Engineer: The target is the PUA domain of probable tRNA pseudouridine synthase B from Pyrococcus horikoshii: LPKIWIKDSAVAAVAHGANLTVPGIVKLNVGIKRGDLVAIMTLKDELVALGKAMMTSQEMMQRSKGIAVDVEKVFM

The starting antibody Fv, numbered sequentially along each chain, is: VH: EVQLVESGGGLVQPGGSLRLSCAASGFTFSDYMMSWVRQAPGKGPEWVANINPEGDSTHYVDSVKGRFTISRDNAKNSLYLQMNSLRAEDTAVYYCARISDIDPYLDYWGQGTLVTVSS VL: DIQMTQSPSSLSASVGDRVTVTCRASEFVDHLLNWYQQKPGKAPKVLIYAADDLQSGVPSRFSGSGSGTDFTLTISSLQPEDFATYYCQQMNYKRSTFGQGTKLEIK

Co-folded model of the target and the binder:
Amino acid sequence: LPKIWIKDSAVAAVAHGANLTVPGIVKLNVGIKRGDLVAIMTLKDELVALGKAMMTSQEMMQRSKGIAVDVEKVFM
Amino acid sequence: EVQLVESGGGLVQPGGSLRLSCAASGFTFSDYMMSWVRQAPGKGPEWVANINPEGDSTHYVDSVKGRFTISRDNAKNSLYLQMNSLRAEDTAVYYCARISDIDPYLDYWGQGTLVTVSS
Amino acid sequence: DIQMTQSPSSLSASVGDRVTVTCRASEFVDHLLNWYQQKPGKAPKVLIYAADDLQSGVPSRFSGSGSGTDFTLTISSLQPEDFATYYCQQMNYKRSTFGQGTKLEIK
């Protein structure tokens, strides 16, 4: 699955089912399309959640705000 | 022109049921998340429920969980709210609203249908 | 649940005044904050979304600011048609909460 790595400060919110917003992103795989299933990862490469990408990889890199991933299933 | 028209409101006794409908036109209904929002007399709006475009992911405010069901029929361009076990505090104008596909906000609202739950 | 608290609950102002309304979230909501205007007998109408983005067709005298927990709606020069009740709303795809409203009245 395409991966998105998030800040430590965003992990708790996402683990409780909050959507991932752009400011929480540290790095991501290229090639993500809107609607893709993506894996949200800690910086230690631990799986936090799966969700639907609401933005492309380029949009996530270019935007300063907004929902990047609609979280569907939490593992942490 | 985007239009949302609610129907099915009325007077009902506590413990009763109603089904609200919302007819959508002027946009590709099956592409949009949709919402129900209610507003009690003299109060601000209260979000009730959301449904995704496919109709298979729903979310509710805690006070209506287990009693209300949001659904949609994309072939009929229609959104529904089945309300069971109605209580006096469910009395409100119920609005159908469209969720924007860019950032989450309610960009179009219907004019509402009144539900009165009274003995 | 996230609580949204607006201030003031009501205010009186004159045409031409600069008006500010604030909204505070009980938890961090990033920029996921919207502002709506409602006139008596009508559904709310979105003015501002994502904290500071102006909805198409809304006059530029309306602006929004803030992120995190503290947000402000500003009307730079009040017009007669701006007398209404204003609501903030935090929203994501799973949950939403509105503030209790700010009623703006003619002085």

Analyst: Every structure and binding effect here comes from computed predictions, not laboratory measurements.

Engineer: The first round puts leucine in place of VH Ile99, valine in place of VH Pro104 and aspartate in place of VL His31. Does the binder hold on any differently?

Analyst: Yes, its predicted hold weakens, so the start remains the baseline. Neither design docks reliably, leaving the cause unclear.

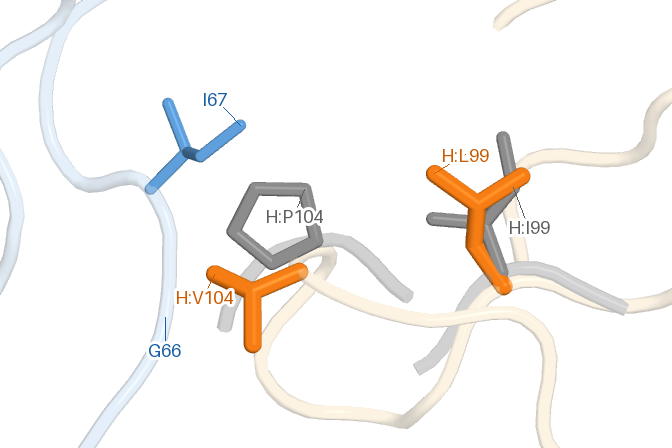
Valine in place of VH Pro104 and leucine in place of VH Ile99 near target Gly66 and Ile67, the old binder overlaid on the new pose, with old side chains gray, new ones orange and target residues blue. The close-ups each come from a single predicted structure, whose polar contacts are dashed; the text counts only contacts that most of the models share.

Engineer: Is serine in place of VL Asp30 likely to hurt?

Analyst: Yes, it is predicted to. With neither design convincingly placed, contacts cannot say why.

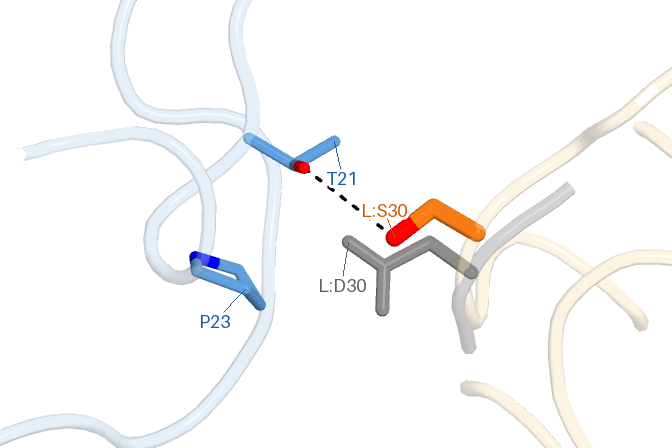
Serine in place of VL Asp30, near target Thr21 and Pro23.

Engineer: How does serine in place of VL Asn92, in CDR-L3, alter the interaction?

Analyst: The modelled interaction is enhanced, and this becomes the baseline. A credible pose emerges, with serine grazing target Asn19 and Ile67, though such light contact hardly explains the gain.

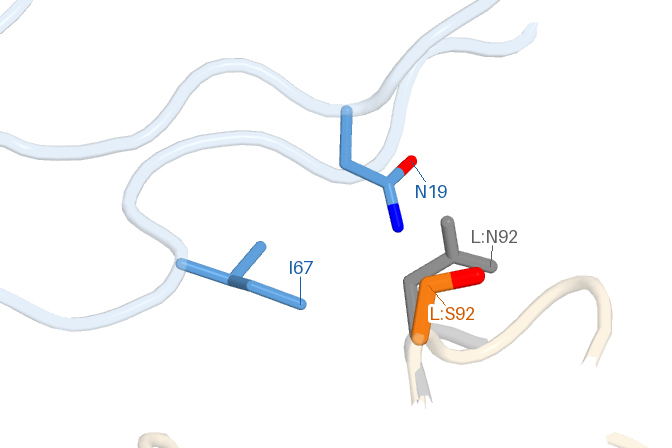
Serine in place of VL Asn92, near target Asn19 and Ile67.

Engineer: Where do we stand with tryptophan in place of VH Met33, valine in place of VH Ile102 and arginine in place of VL Lys94?

Analyst: The methionine has no lasting contact. The isoleucine rests against target Arg34 and Met55 and pairs backbones with Ile67, while the lysine hydrogen-bonds to the target backbone at Gly17 and Val71. The variant is predicted ahead and becomes the baseline. Tryptophan brushes target Met54 and Asp70, valine keeps the backbone bond and sits against Met54 and Met55, and arginine keeps the Val71 bond and salt-bridges Asp70. This round alone cannot divide the credit.

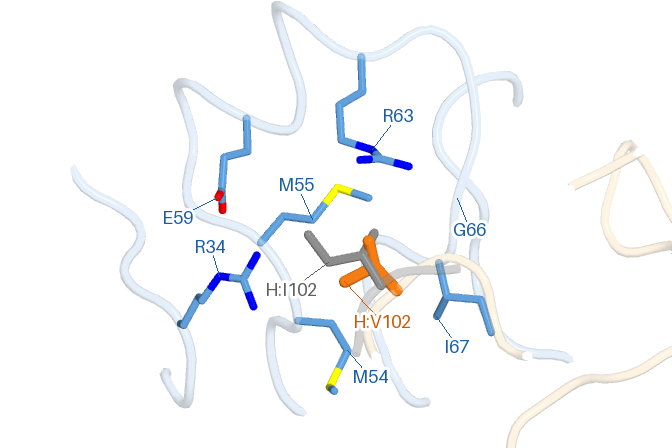
Valine in place of VH Ile102, near target Arg34, Met54, Met55 and Ile67.

Engineer: Does isoleucine in place of VH Val102, beside those target methionines, make a better binder?

Analyst: No, a worse one by prediction. Isoleucine now touches only target Arg63. The smaller valine probably fits this nonpolar patch better, and it stays.

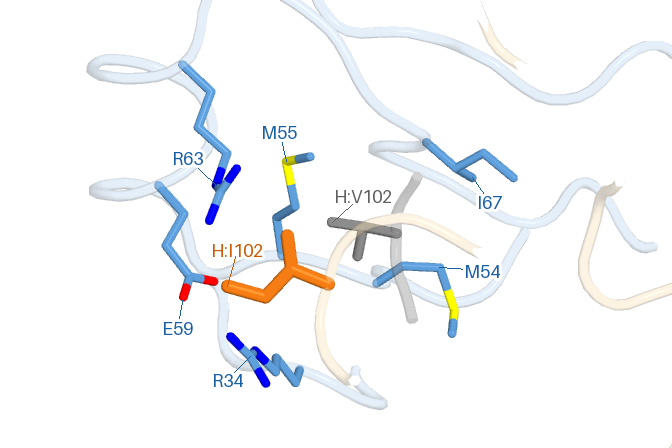
Isoleucine in place of VH Val102, near target Met54, Met55 and Arg63.

Engineer: With glycine in place of VL Asp52, serine in place of VL Asp53 and glutamine in place of VL Tyr93, does the hold differ?

Analyst: Both aspartates salt-bridge target Lys65, and the tyrosine covers target Met54, Ile67 and Asp70. The predicted hold is far weaker, and the pose becomes uncertain. Losing charge pairing and nonpolar packing together is a plausible cause.

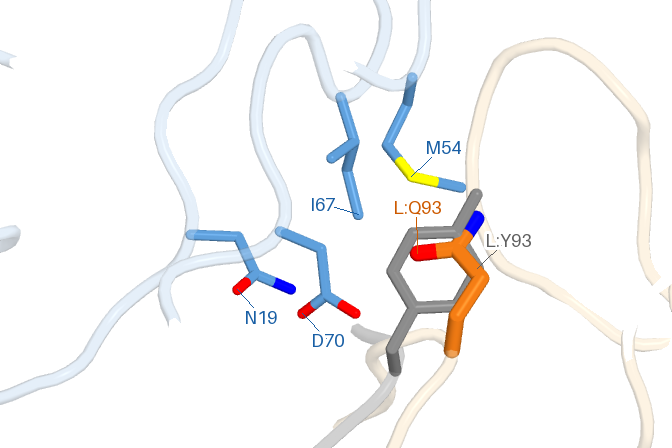
Glutamine in place of VL Tyr93, near target Met54, Ile67 and Asp70.

Engineer: Is leucine in place of VL Tyr93, alone on that same patch, likely to hurt?

Analyst: No, it is expected to help, and it joins the baseline. Leucine keeps those contacts and adds a backbone hydrogen bond to target Asn19. A more compact hydrophobic side chain may let the loop settle better.

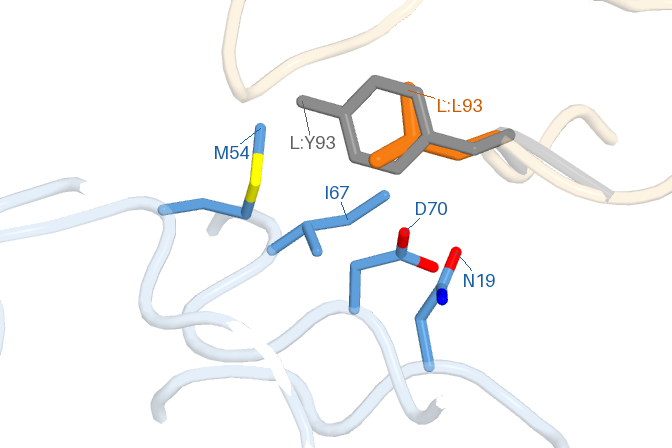
Leucine in place of VL Tyr93, near target Asn19, Met54, Ile67 and Asp70.

Engineer: State the effect of serine in place of VH Asp103, leucine in place of VL Ser92 and asparagine in place of VL Leu93.

Analyst: The aspartate salt-bridges target Arg63, and both VL residues meet target Asn19 and Ile67. The computed interaction is greatly diminished, with no dependable pose. Lost charge, added bulk or poorer packing could each contribute.

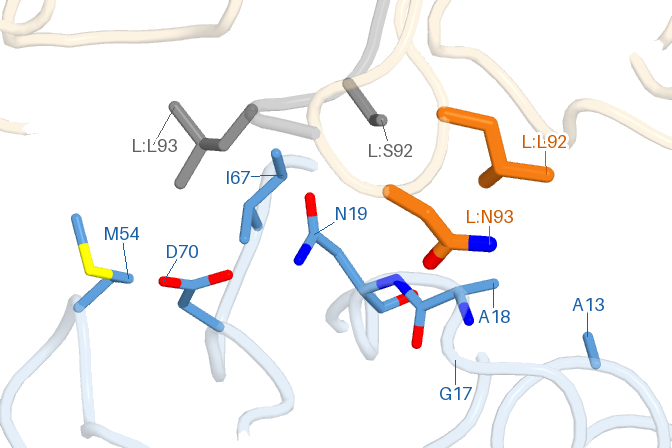
Asparagine in place of VL Leu93 and leucine in place of VL Ser92, overlaid on the earlier pose near target Asn19 and Ile67.

Engineer: Where does leucine in place of VL Ser92 stand by itself?

Analyst: The serine only skims target Asn19 and Ile67. The variant is predicted far behind the baseline and no longer docks convincingly. This site probably tolerates nonpolar bulk poorly, which could also account for the previous round.

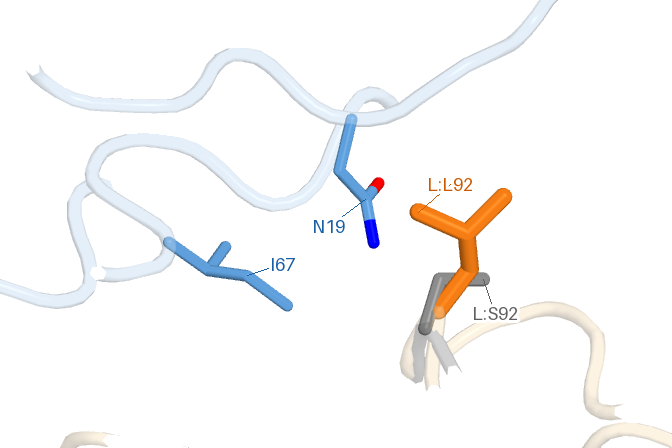
Leucine in place of VL Ser92, near target Asn19 and Ile67.

Engineer: Do glycine in place of VH Asp103, arginine in place of VH Pro104 and tyrosine in place of VL His31 make a better binder?

Analyst: The old residues meet target Arg63, Ile67 and Lys65, respectively. The prediction is a far worse binder with no clear placement. Removing a salt bridge and a stiffening proline may unsettle CDR-H3, but no change is isolated.

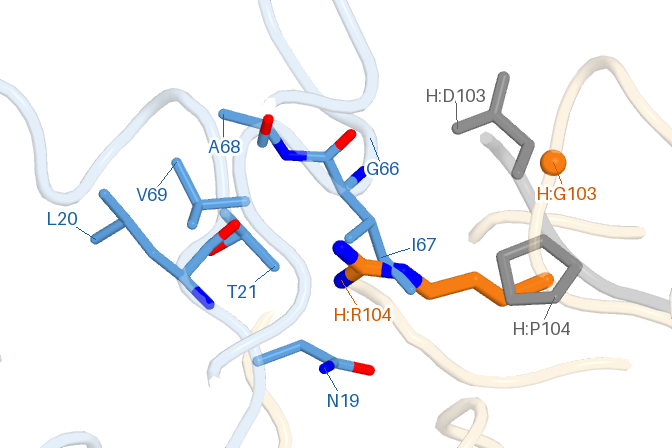
Arginine in place of VH Pro104 and glycine in place of VH Asp103, overlaid on the earlier pose near target Gly66 and Ile67.

Engineer: With glutamine in place of VL Asp53, threonine in place of VL Ser92 and tryptophan in place of VL Leu93, does it hold differently?

Analyst: The aspartate pairs with target Lys65, and the others lie by target Asn19 and Ile67. The modelled hold drops sharply, leaving the pose unresolved. Crowding in CDR-L3, the missing charge or both may be responsible.

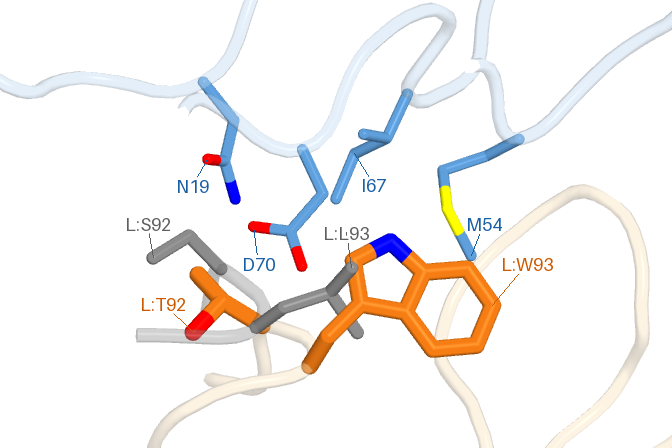
Tryptophan in place of VL Leu93 and threonine in place of VL Ser92, near target Asn19, Met54 and Ile67.

Engineer: VH Asp101 salt-bridges target Arg34. Is glutamate in its place likely to hurt?

Analyst: Yes, predicted binding suffers badly. Glutamate keeps the charge but finds no stable contact, suggesting that the bridge depends on aspartate's shorter reach.

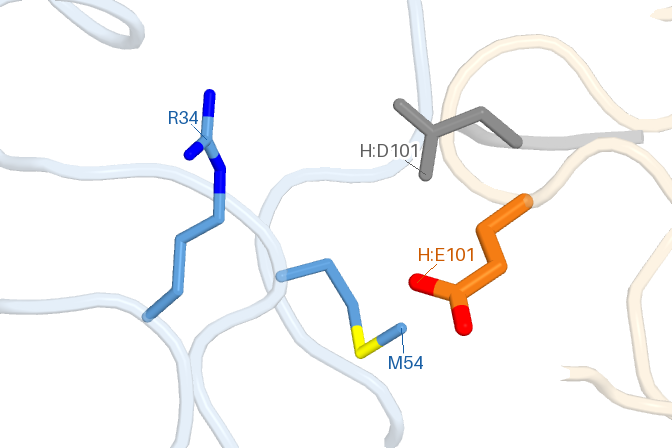
Glutamate in place of VH Asp101, near target Arg34 and Met54.

Engineer: How do proline in place of VH Val102, tyrosine in place of VL Leu93 and threonine in place of VL Arg95 alter the interaction?

Analyst: Valine and leucine both engage target Met54 and Ile67, while the arginine has no consistent target partner. The predicted interaction is greatly diminished. Proline keeps the backbone bond but trades target Met54 for Arg63, tyrosine loses target Asn19 and Asp70, and threonine makes no lasting contact. Tyrosine already trails leucine on its own, so it probably shares the blame.

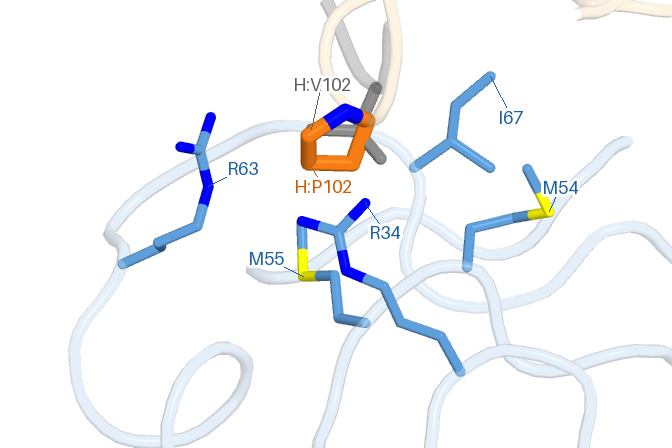
Proline in place of VH Val102, near target Met54, Met55, Arg63 and Ile67.

Engineer: Where do isoleucine in place of VH Asp101, asparagine in place of VL Asp53 and glycine in place of VL Arg94 leave us?

Analyst: The old residues form salt bridges with target Arg34, Lys65 and Asp70, respectively. The variant is computed to fall far behind, without a trustworthy pose, plausibly because all those charges vanish together.

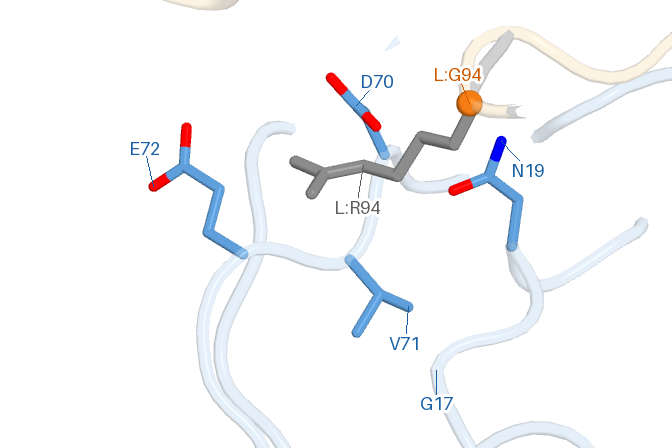
Glycine in place of VL Arg94, near target Asp70 and Val71.

Engineer: Do aspartate in place of VL Ser92, lysine in place of VL Arg94 and glycine in place of VL Ser96 make a better binder?

Analyst: VL Ser92 grazes target Asn19 and Ile67, the arginine holds target Asp70 and Val71, and VL Ser96 has no persistent contact. The prediction is a better binder, so all three enter the baseline. Aspartate makes a backbone hydrogen bond to target Asn19. Lysine keeps the arginine's partners and adds hydrogen bonds to target Asn19 and the Gly17 backbone. Elsewhere, VL Asp30 gains packing against target Thr21, while VL Leu93 leaves target Met54 and Asp70. The richer polar network may explain the gain, though no single change can claim it.

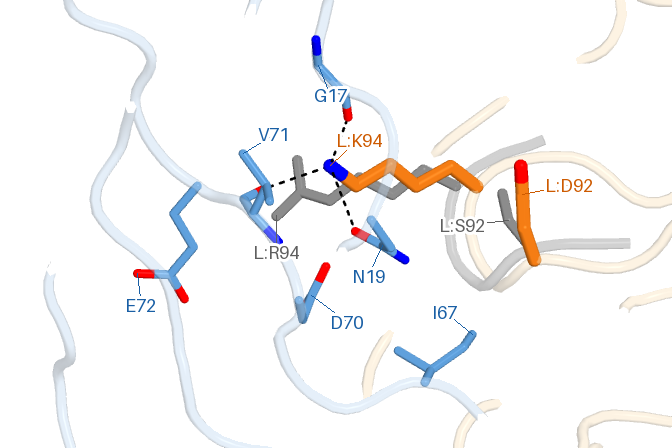
Lysine in place of VL Arg94 and aspartate in place of VL Ser92, near target Gly17, Asn19, Asp70 and Val71.

Engineer: VL Asp30 hydrogen-bonds to target Thr21 and lies against it and Pro23. With leucine in its place, does the hold differ?

Analyst: Yes, the predicted hold is much weaker. Leucine touches only target Thr21, without the hydrogen bond. That loss apparently outweighs a new bond from VH Asp103 to the target's Gly66 backbone.

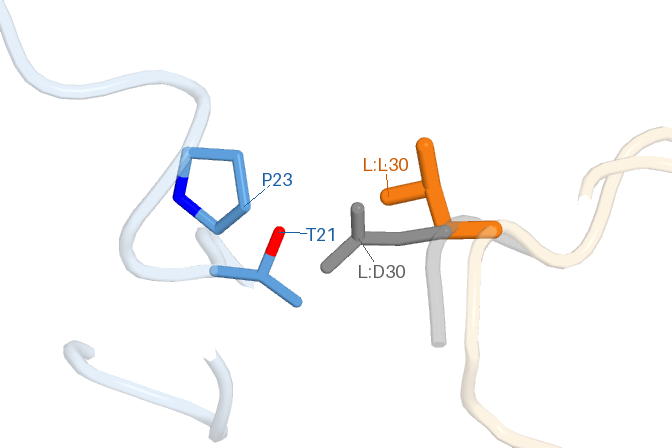
Leucine in place of VL Asp30, near target Thr21 and Pro23.

Engineer: VL Lys94 links target Gly17, Asn19, Asp70 and Val71. Is tyrosine in its place likely to hurt?

Analyst: Yes, it is expected to. Tyrosine leans on target Ala18 and Asn19 and hydrogen-bonds to Asn19, Asp70 and the Val71 backbone, but lacks the salt bridge and the Gly17 bond. VL Leu93 gains contacts while VL Asp30 and Asp92 lose some. Positive charge probably suits this site better.

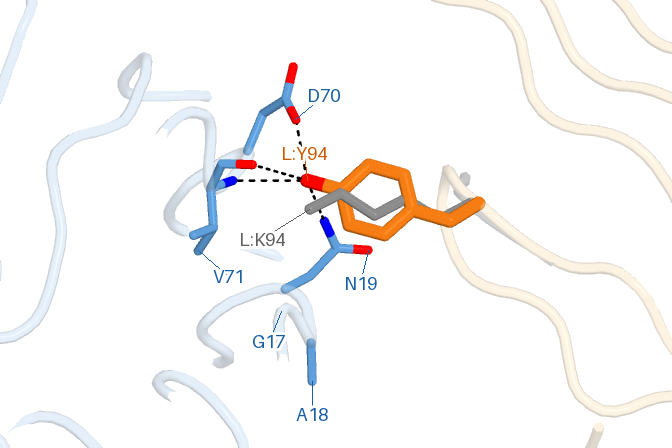
Tyrosine in place of VL Lys94, near target Ala18, Asn19, Asp70 and Val71.

Engineer: Which design is best overall?

Analyst: The one carrying VH Trp33 and Val102 with VL Asp92, Leu93 and Gly96, and VL Lys94 restored. It has a confidently modelled interface and is predicted to bind far better than the start: VH: EVQLVESGGGLVQPGGSLRLSCAASGFTFSDYWMSWVRQAPGKGPEWVANINPEGDSTHYVDSVKGRFTISRDNAKNSLYLQMNSLRAEDTAVYYCARISDVDPYLDYWGQGTLVTVSS VL: DIQMTQSPSSLSASVGDRVTVTCRASEFVDHLLNWYQQKPGKAPKVLIYAADDLQSGVPSRFSGSGSGTDFTLTISSLQPEDFATYYCQQMDLKRGTFGQGTKLEIK

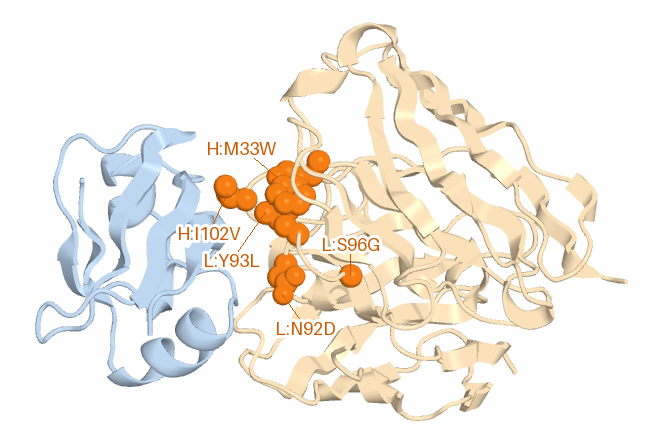
The final complex, with the target pale blue, the binder pale orange and side chains that differ from the start as orange spheres.

Engineer: What does this target want from a binder?

Analyst: The predictions favor acidic residues facing its basic ones: VH Asp101 at target Arg34, VH Asp103 at target Arg63, and VL Asp52 and Asp53 at target Lys65. Only the first is tested alone, and a further bridge from VH Glu54 to target Lys52 goes untested.

They also favor compact nonpolar side chains, with VH Val102 on target Met54 and Met55, and VH Pro104 and VL Leu93 on target Ile67. Polar contacts complete the interface: VL Asp30 at target Thr21, aspartate or serine at VL position 92 beside target Asn19, and a positive charge at VL position 94 for target Asp70.

The predictions argue against removing those charges, lengthening VH Asp101 or Val102, putting leucine at VL position 30 or 92, and placing tyrosine at VL position 93 or 94.